Nanobody mutations against a bacterial GIY-YIG domain-containing protein

A valine on an exposed strand sits at the centre of this site on a bacterial GIY-YIG domain-containing protein, with a helix and charged loops nearby. The binder is a nanobody (VHH). Every structure here, and every gain, loss or tie, is a computed estimate rather than a measurement.

Target sequence: MDLKKGVYLLITELRESMYIEVGKLGVFFFPGGYYVYTGSAMNGISQRVGRHVSQRKRLRWHIDYFLRYGVVKGIIVLSSEDKIECRVNQMVKTLFKGRVIVPGFGSSDCKEKCGSHLLLIEKDGFNQGLLEKLLNQARKKSLLSFS

Starting binder: EVQLVESGGGLVQAGDSLRLSCTASGRSFDFLVKAWFRQAPGKEREFVSVIIGSGIRTDYADSVRGRFSISADSAKNTVYLQMNSLKPEDTAVYYCAVSLIVWLDGRVLPEDITHWGQGTQVTVSS

Numbering runs sequentially along each chain, without an antibody scheme. Mutations are always in the binder, and the residues they touch are the target's. Each mutant is compared with the parent sequence, the best design so far.

At the start, binder CDR3 positions 100 to 104 lie along the target strand, pairing backbone to backbone with I75 and the central V77. CDR2 meets the helix at E132, and CDR1 reaches K73 and L131.

The first mutant carries S to T at position 54, L to F at 100, D to Y at 105 and L to M at 109. The old serine hydrogen-bonds to E132, leucine 100 pairs with I75, and the others graze S79 and S46. Predicted affinity is sharply down. No reliable pose emerges, so the cause cannot be located.

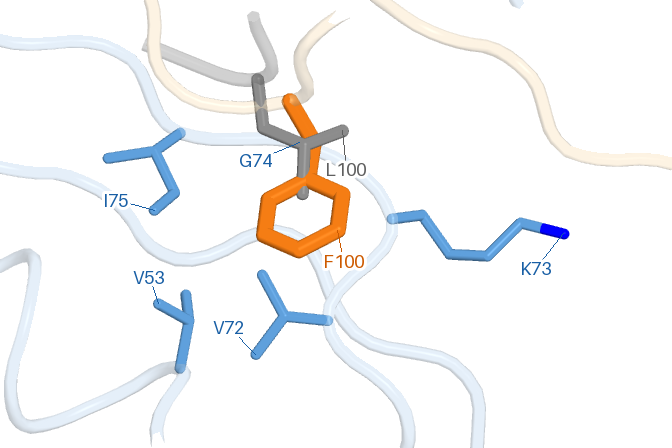
L to F at position 100 near target V72, K73 and I75, with the old side chain gray, the new one orange and target residues blue. Throughout, dashed lines are the polar contacts of just the one model drawn; only those that persist from model to model count as bonds in the text.

Next come I to L at position 52, which brushes L135, and L to R at 100, which pairs with I75. With these mutations, predicted binding suffers. Both contacts survive, while binder L32 moves from L131 to G74. Arginine may be unwelcome so near the positive K73.

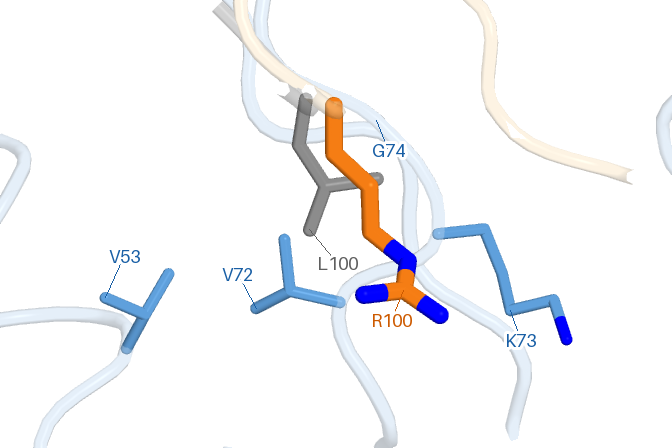
L to R at position 100, with target V53, V72, K73 and G74.

Another mutant combines D to Q at position 30, S to Y at 54, W to F at 103 and E to W at 111. The first three respectively form a salt bridge with K73, hydrogen-bond to E132 and cover I45, S46 and V77; the glutamate has no steady partner. Modelled affinity appears lower than the parent's. Glutamine only rests against K73, tyrosine moves to Q128, and phenylalanine keeps just V77. Losing the salt bridge plausibly contributes.

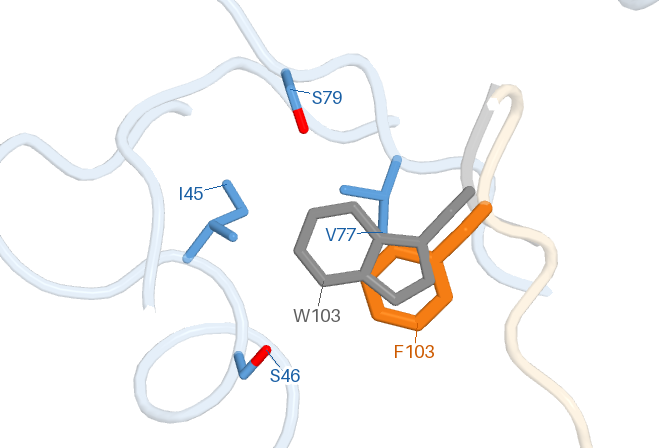
W to F at position 103, with target I45, S46, V77 and S79.

G to V at position 53 comes with L to D at 100 and L to Q at 104. The glycine grazes E132, both leucines pair with the strand, and leucine 104 also lies against L78, A138 and L144. The mutant is predicted to fall far behind the parent. It has no dependable pose; polar groups may suit these largely nonpolar surroundings poorly.

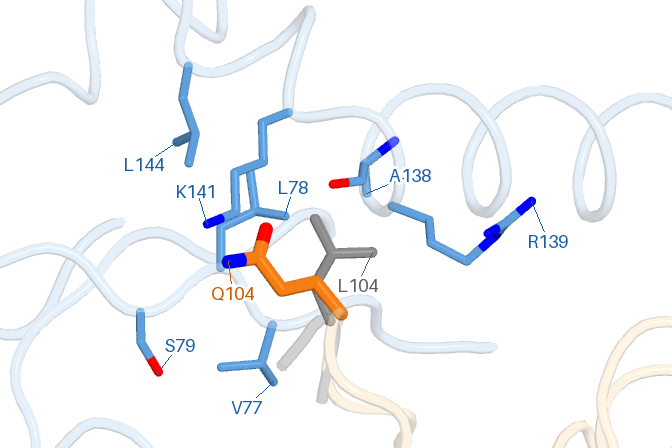
L to Q at position 104, with target V77, L78, A138 and L144.

The next mutations are L to Q at position 100, V to I at 102 and E to G at 111. Leucine pairs with I75, valine pairs with I75 and V77 and touches L135, and glutamate is free. Together they are expected to weaken binding. The pose shifts: glutamine now pairs with V77 and isoleucine only with I75, suggesting that the strand alignment has been disturbed.

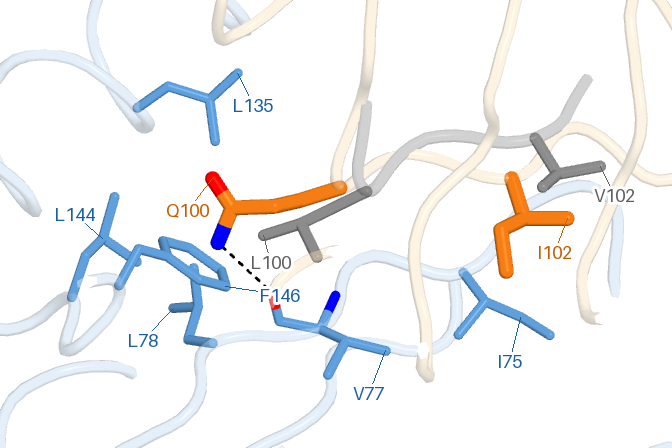
L to Q at position 100 and V to I at 102 near target I75, V77 and L135, with the old binder laid onto the new pose.

One mutant joins S to T at position 54, I to L at 56, W to H at 103 and R to T at 107. Serine and isoleucine contact E132, tryptophan covers I45, S46 and V77, and arginine hydrogen-bonds to S79. Predicted affinity is about flat. Leucine spreads across L131, E132 and L135, and threonine 107 meets K4. These gains may offset the lost hydrogen bonds and histidine's smaller footprint, limited to V77.

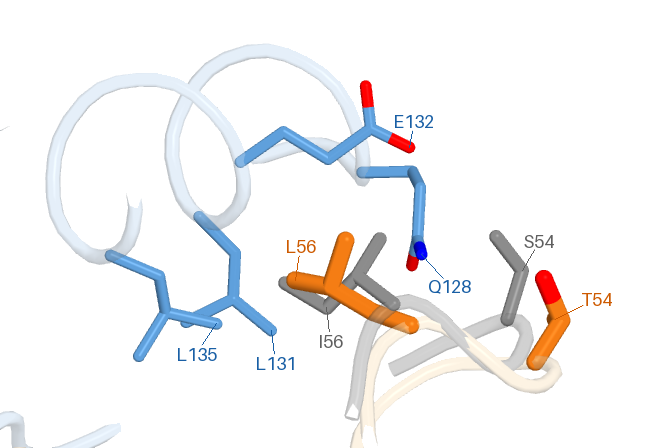
I to L at position 56 and S to T at 54, with target Q128, L131, E132 and L135.

R to Q at position 107 is paired with E to F at 111. The arginine hydrogen-bonds to S79, and the glutamate has no lasting contact. Here, computed binding suffers badly. No trustworthy pose forms, and the old contacts do not explain why, since the S79 bond was also lost in the preceding tie.

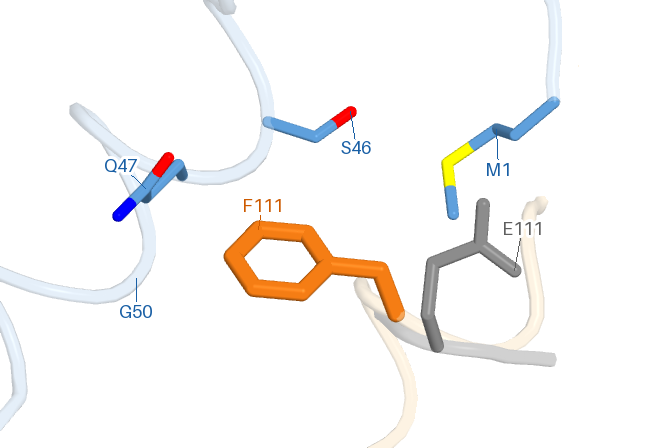
E to F at position 111 near target S46, Q47 and G50, with the mutant laid onto the parent's pose.

A CDR3 mutant has V to I at position 102, W to E at 103, L to A at 104 and V to P at 108. The first three line the strand, also touching L135, I45 and L144 respectively, while valine 108 is free. Its predicted affinity comes out higher, and it becomes the parent sequence. Isoleucine adds packing on I76, glutamate forms a salt bridge with K4, and alanine keeps L78 and A138. Backbone pairing survives, so the gain may come from a better fit around it, though no single mutation can be credited.

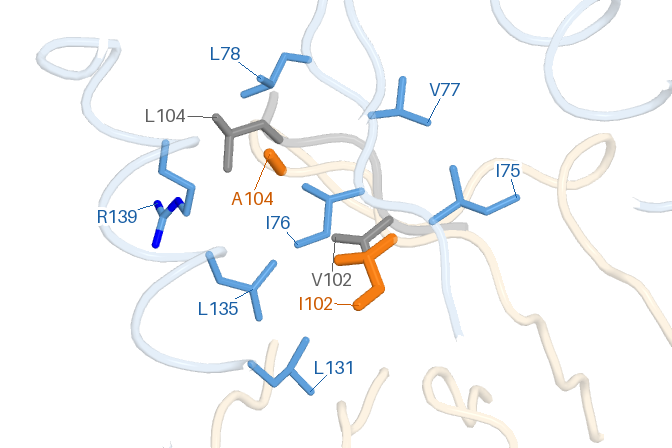
L to A at position 104 and V to I at 102, with target I76, V77, L78 and L135.

On this background come L to P at position 32, L to R at 109 and E to G at 111. The leucines rest on L131 and graze K4, respectively, and the glutamate is free. The mutant outperforms the parent in the model and replaces it. Proline lies against K73 and binder L100 gains V53, but neither arginine nor glycine finds a steady partner. The contacts explain little; loop shape may matter.

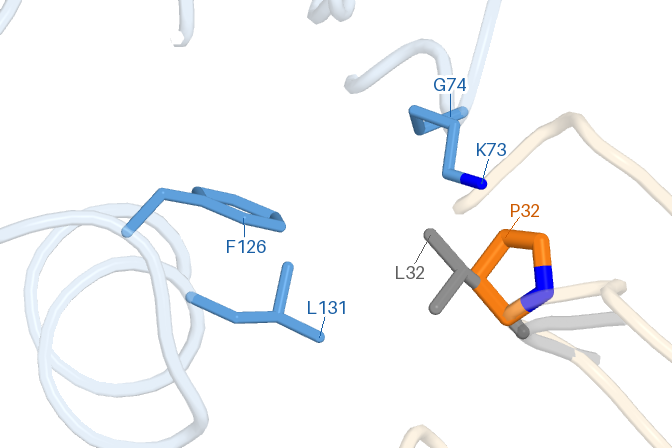
L to P at position 32, with target K73, G74 and L131.

L to T at position 100 accompanies two reversions, I to V at 102 and A to L at 104. Leucine touches V53, isoleucine touches I76 and L135, and alanine now only skims the region around L78. These mutations should make binding much weaker, by prediction. The restored leucine reaches I76, L78 and L135, but the pose shifts, position 100 loses V53, and binder D30 loses its K73 salt bridge. Local packing apparently cannot make up for that displacement.

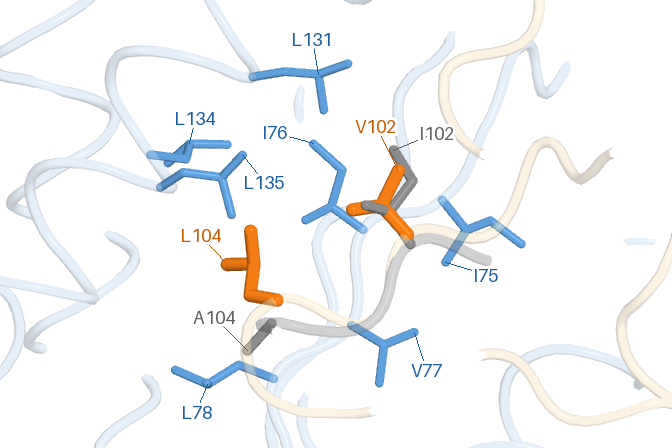
I to V at position 102 and A to L at 104, with target I76, L78, L131 and L135.

Next are L to S at position 100, which lies against V53, and D to W at 105, which grazes R139. Computed affinity is steeply down. Tryptophan packs broadly from L78 to S142 and hydrogen-bonds to the S79 backbone, but serine loses V53. Giving up leucine's packing, or an acid near R139, may outweigh the added surface.

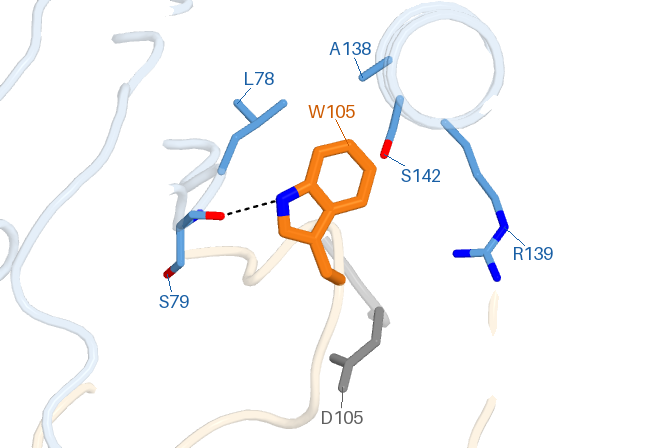
D to W at position 105, with target L78, S79, A138, R139 and S142.

P to Y at position 32 is tried with R to W at 57. Proline touches K73, while arginine lies on L135 and hydrogen-bonds to N136, close to the like-charged R139. For this pair, predicted binding deteriorates greatly. There is no credible pose, perhaps because the aromatic rings are too bulky here.

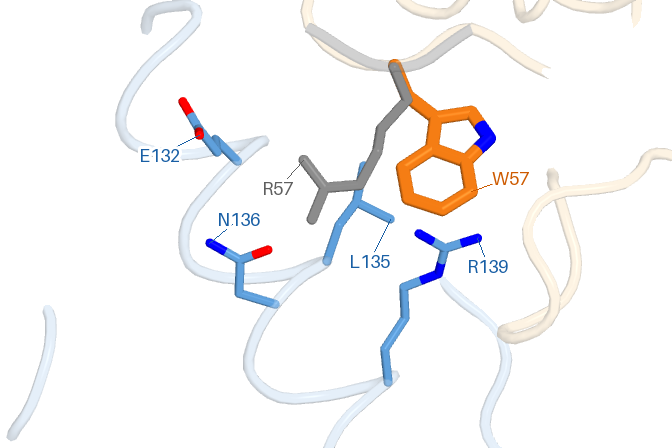
R to W at position 57 near target L135, N136 and R139, with the mutant laid onto the parent's pose.

Another mutant has G to T at position 53, I to Y at 101 and D to L at 105. Glycine skims Q128 and L131, isoleucine sits on V49 and V77, and aspartate grazes R139. Modelled affinity looks far lower than the parent's. Threonine meets Q128, tyrosine trades V77 for I75, and leucine makes only glancing contacts. The strand may fit isoleucine better than a ring, and the acid near R139 is again missing.

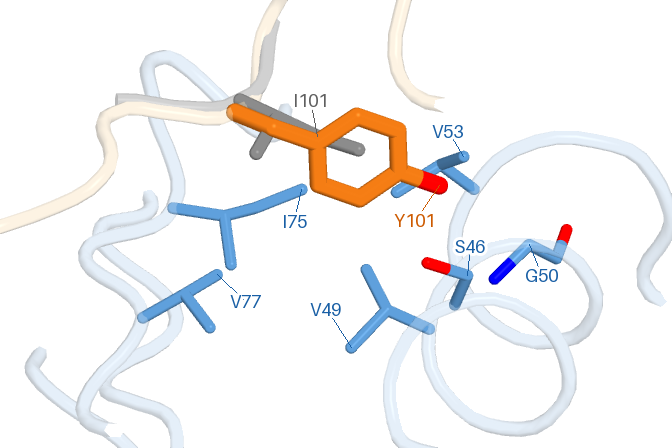
I to Y at position 101, with target V49, V53, I75 and V77.

V to S at position 33 and T to D at 114 both replace residues with no steady target contact. The mutant's predicted binding surpasses the parent's, and both mutations are carried forward. Aspartate forms a salt bridge with R51 and a hydrogen bond to H52, while serine stays unengaged. The new charge pair is the likeliest reason, though it is not tested alone.

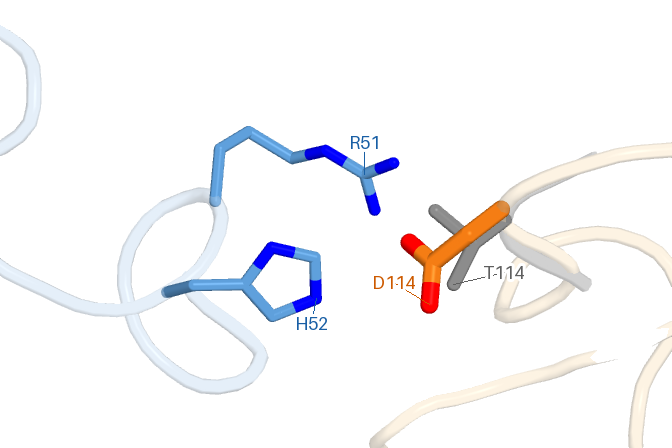
T to D at position 114, with target R51 and H52.

The next set is I to V at position 52, I to E at 56, I to M at 101 and D to K at 105. Isoleucine 52 brushes the helix, 56 lies on L131 and E132, 101 lies on I75, and the aspartate is near R139 and K141. The expected result is much weaker binding. No convincing pose remains. Like charges may be responsible, with glutamate placed by E132 and lysine by R139.

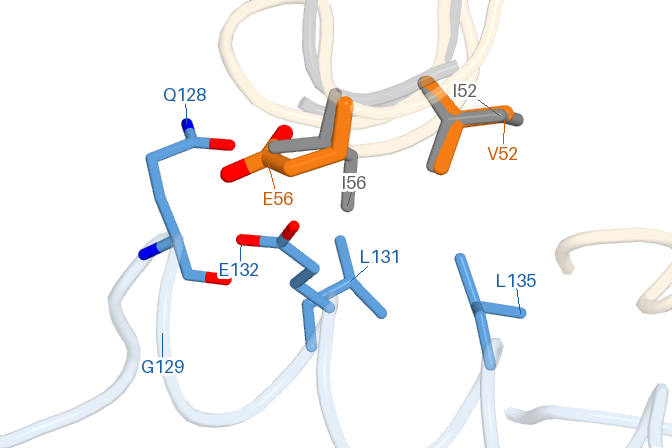
I to E at position 56 and I to V at 52 near target L131, E132 and L135, with the mutant laid onto the parent's pose.

I to T at position 101, which rests on I75, is combined with D to P at 105, which skims R139 and K141. Predicted affinity is far down. The pose is again unreliable. Threonine offers less nonpolar surface, and proline removes a charge and constrains the backbone just past the paired strand; either could contribute.

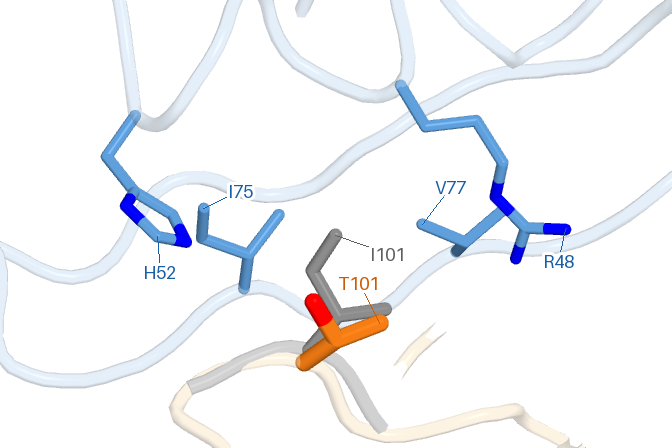
I to T at position 101 near target H52, I75 and V77, with the mutant laid onto the parent's pose.

A further mutant has G to H at position 53, R to D at 57, E to Q at 103 and R to E at 109. Glycine grazes Q128 and L131, arginine 57 lies on L135 and R139, and glutamate skims V77. Arginine 109 now bridges to D2, near the positive K4 and R48. With these mutations, computed binding is essentially unaffected, and the parent stays. Aspartate gains a salt bridge with R139 while position 109 loses its own, so the effects may cancel.

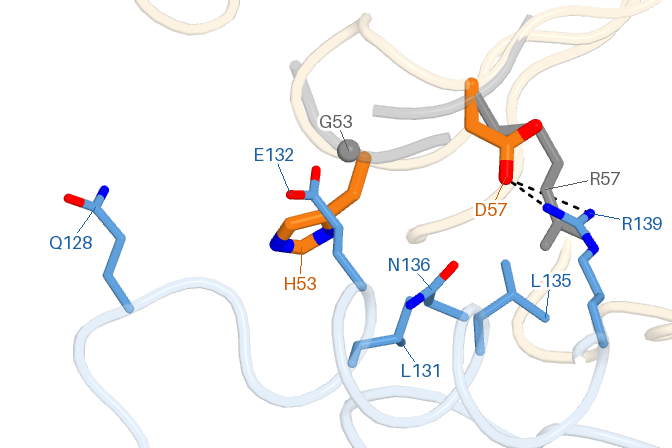
R to D at position 57 and G to H at 53, with target E132, L135, N136 and R139.

The best design is the mutant that introduced serine 33 and aspartate 114. It also retains proline 32, isoleucine 102, glutamate 103, alanine 104, proline 108, arginine 109 and glycine 111. Its interface is modelled with confidence, and it is predicted to bind far better than the start.

Final binder: EVQLVESGGGLVQAGDSLRLSCTASGRSFDFPSKAWFRQAPGKEREFVSVIIGSGIRTDYADSVRGRFSISADSAKNTVYLQMNSLKPEDTAVYYCAVSLIIEADGRPRPGDIDHWGQGTQVTVSS

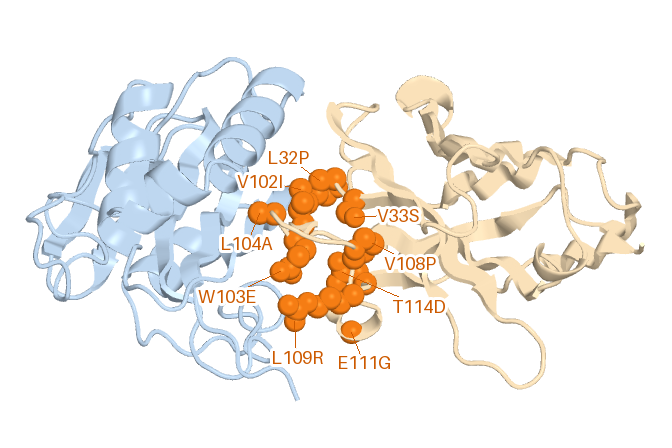
The final complex, with the target pale blue, the binder pale orange and side chains that differ from the start as orange spheres.

The predictions favor a CDR3 that pairs its backbone with target I75 and V77 through positions 100, 102 and 104. The preferred side chains are aliphatic: leucine at 100, isoleucine at 101 and 102, and a small alanine at 104. Position 103 does not need a large ring. On the helix, isoleucine or leucine at 56 suits L131, and position 57 appears to accept either charge beside R139.

Around this core, the models favor binder aspartates facing positive target residues, 30 with K73, 112 with R48 and 114 with R51, along with arginine 109 facing D2. They argue against replacing binder L100, I101 or D105, since every mutant that does so falls behind, although always with other mutations present. Also best avoided are an acid at 56, paired aromatics at 32 and 57, and added bulk that comes at the cost of the strand's alignment.